# Minibinder design against Microbacterium peroxiredoxin

Target, a peroxiredoxin from Microbacterium: MLSIGDVAPEFDLPDQHGRRLRLSDLRGTRTVLVFLPLAFSAVCAGELEQLSADERIFEAAGAEVVGVTVDSMFSLRAWADSVATSIRLLSDFWPHGAVSARYEAFDAARGRAQRVTVAIDGEGRVVTTFSTPADRARTTEMYVSALAEFDRSA

Starting binder: MSFEDFIKLIEEGVEFAKTFKINEFHKEDGEEYYKFQRESFDKLYEKYGVTEEEVQKRFEEEIQ

Folding the sequences together gives this model.
């Protein structure tokens, strides 16, 4: 995983609505990038629902939550609609997993993202990272701990 | 491409993506899943006479 203090790798990816998001667009904003293995999987569906339910903790910390998977934009749109979430999901579909790999969050053997979370400050530097195995959802407590790190580095 | 065709392409792509669901069984091999998606959407783009790059550019135009 990336190290604390690293310059976060740049990205330029479309979300599920075709609207592109660049890391540079998020300067001045705290960002929590949530890498998810694949749309529609049971664990990922639960995580997306949890993130939607917990939006207040991110809002209170002044942080934007953004999901990233290697699925196509069309798959992400279908998935987001089925969960009824407004969370932005970025399509790291082409080149397949290239952004996920730059974030050290790509499982090349399986061709999908790993459950890696990267907290990035408003200057584009990594504040903290955490991960879980492919079969275990990240918890609200893990997100709360990561958000607290923004205040330690301030 | 016309706005009508652009909307139809999007709707068709999303509806087709719903058929990829969505049991853990076919998620076991992300490379094979990627290849299937790539081939499917390339056929969709070909049907409408466009490239993926042209579709992405058109999204940018419509969002402005």
């Amino acid at each position: 995983m990336l190290s604390i203090g690293d310059v976060a790798p740049e990205f330029d990816l479309p979300d599920q609505h075709g609207r592109r998001l660049r890391l540079s667009d998020l300067r001045g904003t705290r960002t929590v990038l949530v890498f998810l293995p694949l749309a529609f999987s049971a664990v990922c569906a639960g995580e997306l629902e949890q993130l939607s339910a917990d939006e207040r903790i991110f809002e209170a910390a002044g942080a934007e939550v953004v999901g990233v998977t290697v699925d196509s934009m069309f798959s992400l749109r279908a998935w987001a609609d089925s969960v009824a979430t407004s969370i932005r999901l970025l399509s790291d579909f082409w080149p397949h997993g290239a952004v996920s790999a730059r974030y050290e969050a790509f499982d090349a053997a399986r061709g999908r993202a790993q459950r890696v979370t990267v907290a990035i400050d408003g200057e584009g530097r990594v504040v903290t990272t955490f991960s879980t195995p492919a079969d275990r959802a990240r918890t609200t407590e893990m997100y709360v701990s990561a958000l607290a790190e923004f205040d330690r580095s301030a | 491409m016309s706005f009508e065709d652009f909307i139809k392409l999007i709707e068709e792509g999303v509806e087709f993506a719903k058929t990829f669901k969505i049991n853990e069984f076919h998620k076991e091999d992300g490379e094979e899943y990627y290849k299937f998606q790539r081939e499917s959407f390339d056929k969709l783009y070909e049907k409408y006479g466009v490239t993926e790059e042209e579709v992405q550019k058109r999204f940018e135009e419509e969002i402005q």

All structures and outcomes here are computed, and none has been confirmed by experiment.

## Helix 1 and the target's F74 helix

In the first design, V14→I, E24→T, D29→R and E60→D together probably impair binding. Binder V14 originally rests on target R77 and A78, while the other three residues make little or no contact. The variant has no reliable pose. Isoleucine may crowd that spot, but no substitution can be singled out, and the starting binder remains the reference.

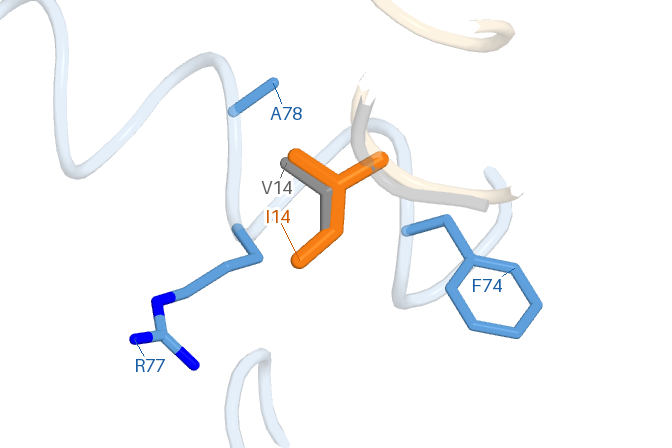
V14→I beside target F74, R77 and A78, with the old side chain in gray, the new one in orange and target residues in blue. Throughout, dashed lines are the polar contacts of just the one model drawn; the text counts only contacts that most of the models share.

If A17→G is introduced, the target is predicted to find the binder a looser partner. The alanine in helix 1 lies against target F74 and S75, and without it the complex cannot be placed with confidence. Glycine removes the methyl group and makes a helix more flexible, and either could explain the loss. A17 stays.

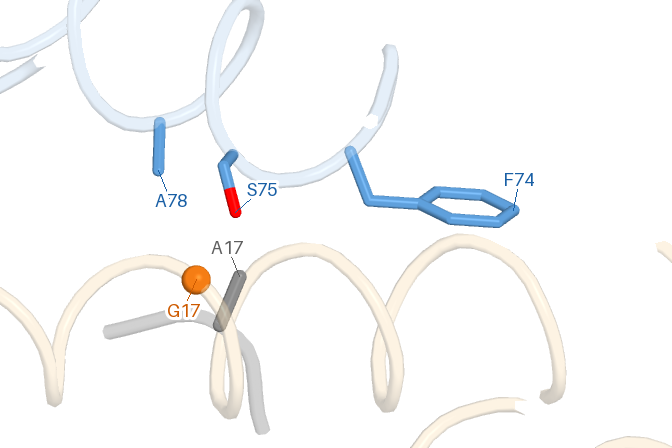
A17→G with target F74, S75 and A78.

The binder is altered by G13→A, and its predicted grip tightens. Glycine only grazes target F74, whereas alanine packs against the ring, probably filling a small gap and steadying helix 1. This design becomes the reference, even though binder L9 loses contact with F74 and binder Q56 loses its hydrogen bond to target R20.

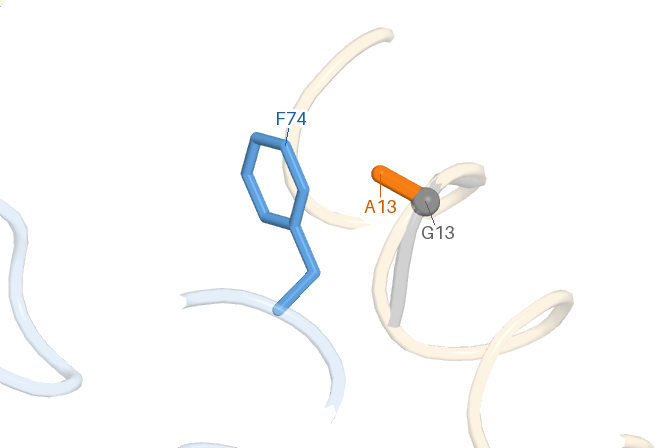
G13→A with target F74.

## Helix 2 and the surface around target F93

Computationally, the design carrying D29→Q, Q37→Y, Y45→F and F59→P binds far less favorably than the reference. Binder Q37 had hydrogen-bonded to target S75 and touched F93, binder Y45 had leaned on F74, and binder F59 had covered G18, M73 and F74. No dependable pose remains. A proline in helix 3 and a bulky ring at position 37 are both plausible causes, and all four substitutions are dropped.

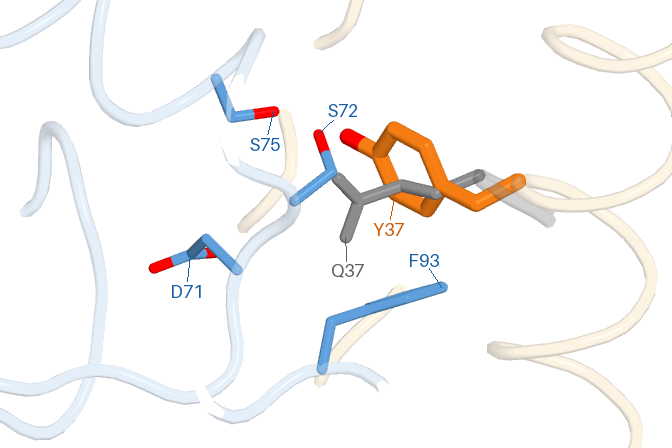
Q37→Y with target D71, S72, S75 and F93.

The E31→T variant is predicted to bind much like the reference. At the start of helix 2, glutamate hydrogen-bonds to target H96, while threonine merely brushes target R110 and G111. That bond appears dispensable, and the reference is unchanged.

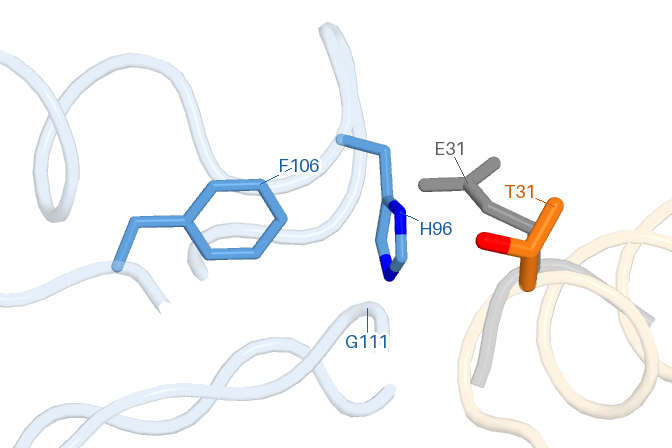
E31→T with target H96, F106 and G111.

Should the binder carry H26→Q, E31→T, Y34→W and I63→N, its affinity is expected to rise. Binder W34 keeps the tyrosine's contacts with target F93, W94 and H96 and adds a hydrogen bond to the F93 backbone. In helix 3, binder N63 still lies on target R19 and now bonds to the backbone of G18. Binder Q26 and T31 make little or no contact. The new bonds may explain the gain, though their contributions cannot be separated. All four substitutions enter the reference.

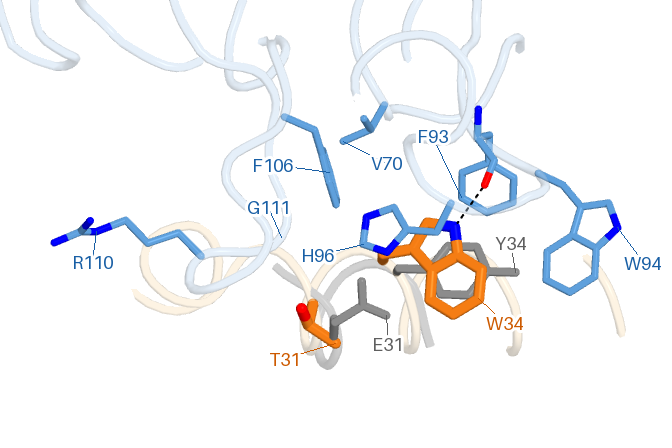
Y34→W and E31→T with target residues including F93, W94, H96 and R110.

Q37→H probably impairs binding severely. Binder Q37 hydrogen-bonds to target S72 and S75 and packs against F93, whereas histidine loses the bonds and hardly reaches F93. A slender, flexible amide seems to suit this site better than a rigid ring, so glutamine is retained.

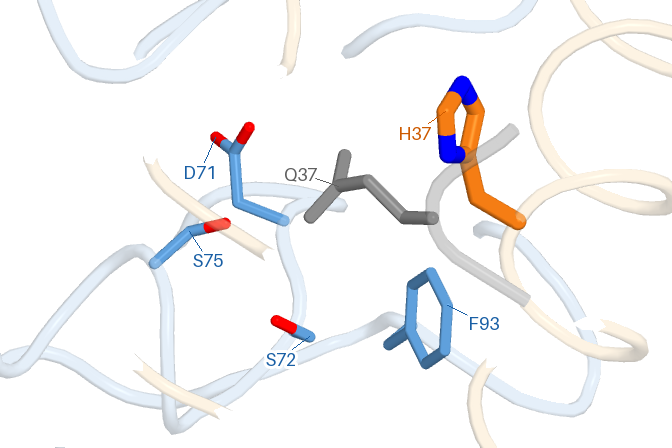
Q37→H with target D71, S72, S75 and F93.

## Helices 1 and 3 around target M73 and F74

If A13→R is built in, the target is expected to find the binder a much looser partner. Binder A13 fits against target F74, but arginine leaves no credible pose. Together with the glycine comparison, this suggests room for a methyl group but not for a long, charged side chain. A13 is kept.

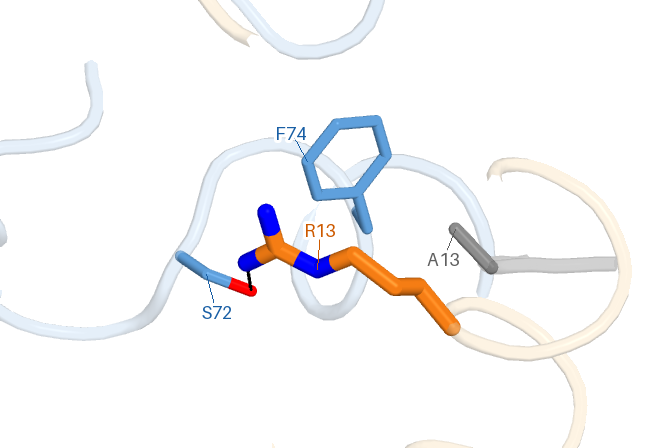
A13→R with target S72 and F74.

The substitution F59→Y leaves the modelled grip about as it was. Tyrosine preserves the contacts with target H17, G18 and M73 and loses the one with F74, which binder I10 now touches. The added hydroxyl appears tolerated but brings no benefit, so F59 stays.

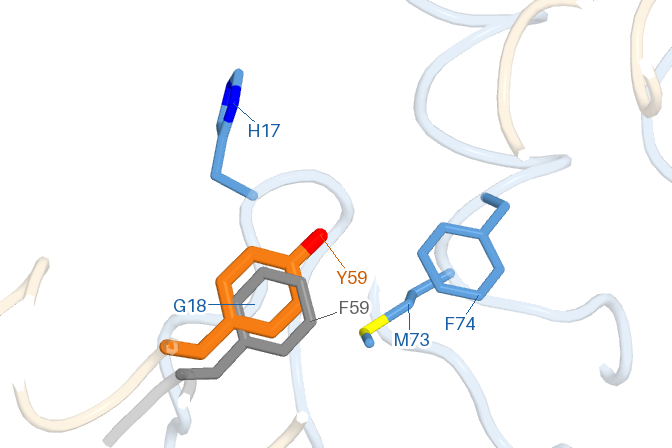
F59→Y with target H17, G18, M73 and F74.

Computationally, the design with N63→H binds comparably to the reference. Histidine trades asparagine's bond to the target G18 backbone for bonds to the H17 backbone and to R19, and it packs against G18 and R19. Either polar residue seems to serve at this end of helix 3, and N63 is retained.

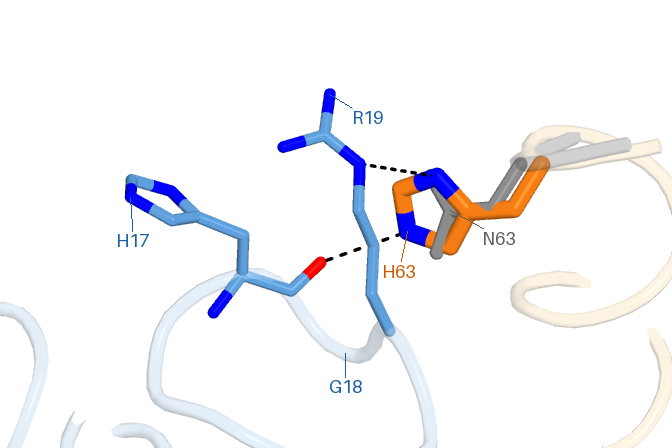
N63→H with target H17, G18 and R19.

## The binder's loop and helix 2

The G30→V variant is a stronger predicted binder than the reference. This loop position keeps its backbone-to-backbone hydrogen bond with target R110, and valine adds packing on G111. Nearby, binder W34 shifts its bond from the backbone of target F93 to that of V70. In helix 1, binder A17 and K18 pick up target F74 and A78, respectively, although a few helix 2 contacts lapse. Valine may both cover more surface and restrain the loop. This design is the new reference.

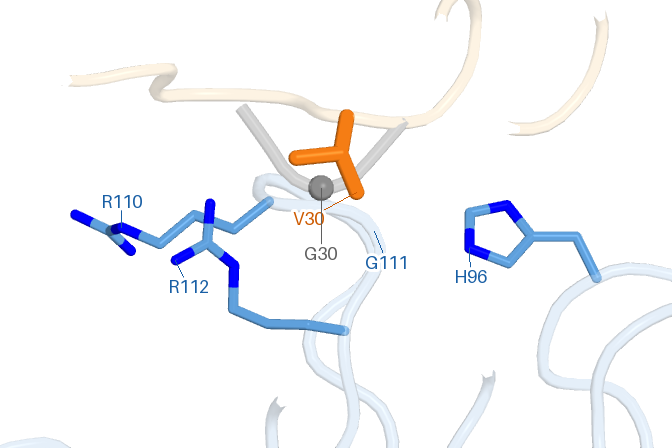
G30→V with target H96, R110, G111 and R112.

Should the binder carry K27→R, V30→E, W34→F and K35→E, its affinity is expected to hold steady. Binder positions 27 and 30 keep their backbone bonds to target R112 and R110, respectively, as main-chain interactions often can. Binder F34 covers the same target residues as tryptophan (L38, V70, D71, F93 and H96) without the hydrogen bond, while binder E35 gives up lysine's contact with W94. Gains and losses could be cancelling, and none of the four is adopted.

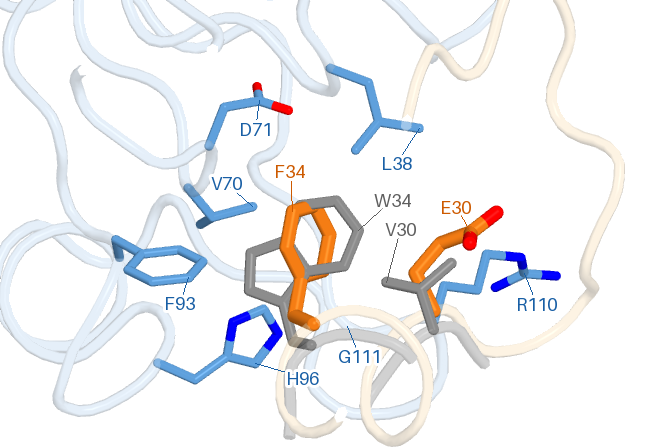
W34→F and V30→E with target residues including L38, V70, F93, H96 and R110.

Together, K35→R, R38→N, F41→E and Y45→F probably weaken binding greatly. Binder F41 spans target S72, F74 and F93, whereas glutamate bonds to S72 and touches F74 but loses F93. Binder positions 35 and 38 both lose target W94, while binder F45 rests on F74. Placing a charge between the target's aromatic rings is a likely cause, though it is not tested alone. The reference stands.

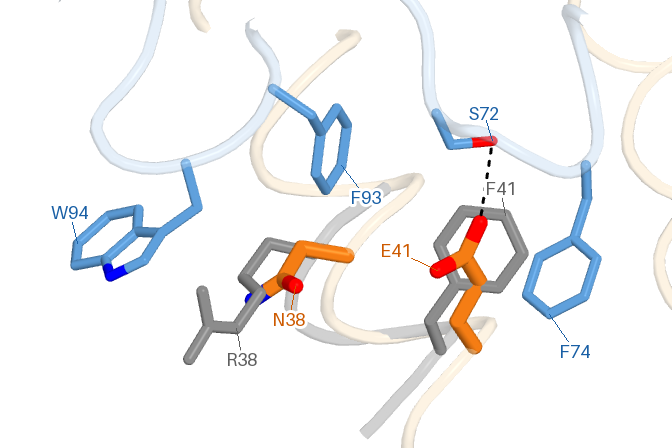
F41→E and R38→N with target S72, F74, F93 and W94.

## The edges of the interface

If Q56→M is introduced, the target is predicted to find the binder a tighter partner. Glutamine in helix 3 lies against target R20, while methionine settles on P14 and M73, a nonpolar pair that plausibly suits its flexible, hydrophobic side chain. Binder F59 also regains target F74, and hydrogen bonds form from binder E28 to target R112 and from binder N63 to target G18. M56 joins the reference.

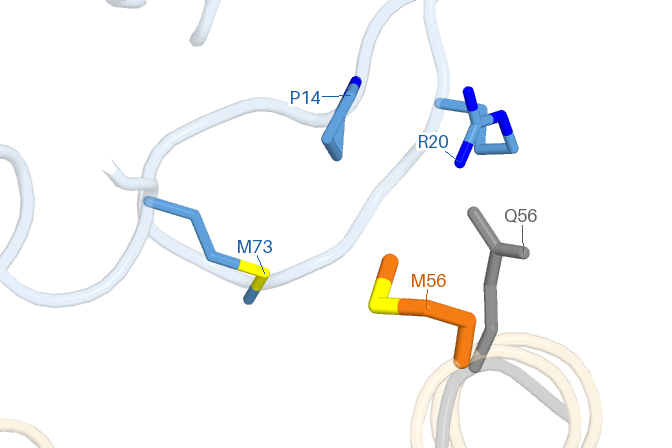
Q56→M with target P14, R20 and M73.

The binder is altered by E28→L, and its computed grip loosens. The backbone of E28 bonds to target R112, whereas leucine makes no lasting contact, and binder V30 also loses its bond to target R110. Since both bonds use the main chain, the effect may be indirect, through the loop's shape or the loss of a negative charge near these arginines. E28 stays.

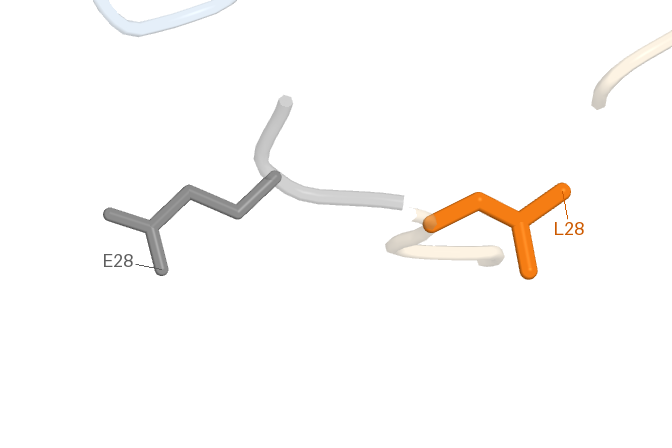
E28→L, with the old binder laid onto the new pose and no target residue close enough to draw.

Computationally, the design carrying Y45→R binds far less favorably than the reference. Tyrosine in helix 2 packs against target F74, but arginine finds no stable partner. Binder W34 also loses target L38 and V70, and the bond from binder E28 to target R112 disappears. The ring may help seat the whole helix, and Y45 is retained.

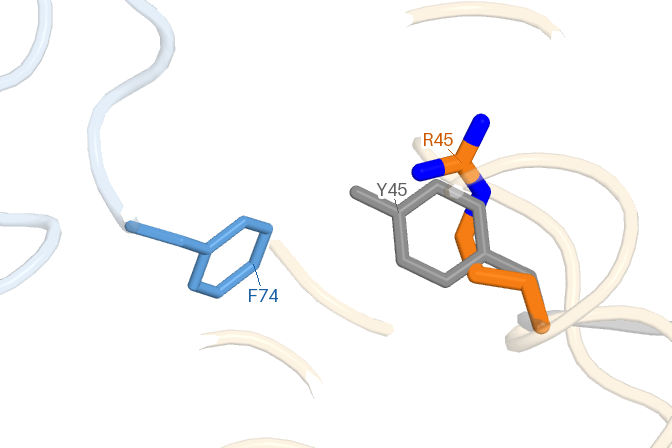
Y45→R with target F74.

## What the target wants from a binder

The best design carries G13→A, H26→Q, G30→V, E31→T, Y34→W, Q56→M and I63→N. It is predicted to bind far better than the starting binder, with a confidently modelled interface.

Final binder: MSFEDFIKLIEEAVEFAKTFKINEFQKEDVTEYWKFQRESFDKLYEKYGVTEEEVMKRFEEENQ

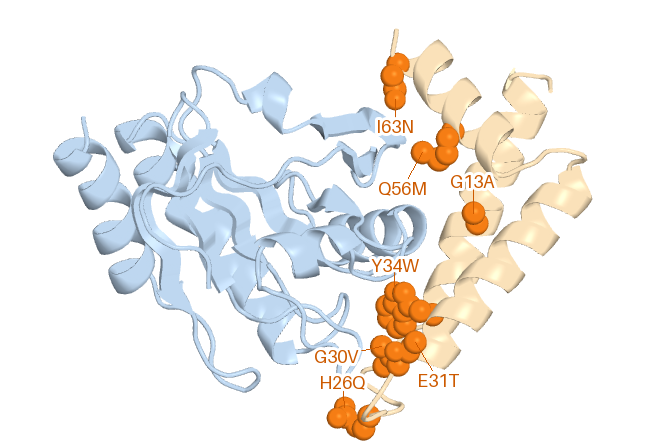
The final complex, with the target in pale blue, the binder in pale orange and side chains that differ from the start as orange spheres.

The predictions favor enclosing target F74 with all three helices: small nonpolar side chains at binder positions 13, 14 and 17, and aromatic rings at 41, 45 and 59. They favor a large aromatic residue at binder position 34 and glutamine at 37, both against target F93. On helix 3, methionine at 56 suits target P14 and M73, and asparagine or histidine at 63 suits the stretch from H17 to R19. The binder's loop fares best with its backbone bonded to target R110 and R112, with glutamate at 28 and valine rather than glycine at 30.

The predictions disfavor glycine at binder positions 13 and 17, arginine at 13 or 45, histidine at 37 and leucine at 28. Glutamate at 41, tyrosine at 37 and proline at 59 are also suspect, although each appears only alongside other substitutions.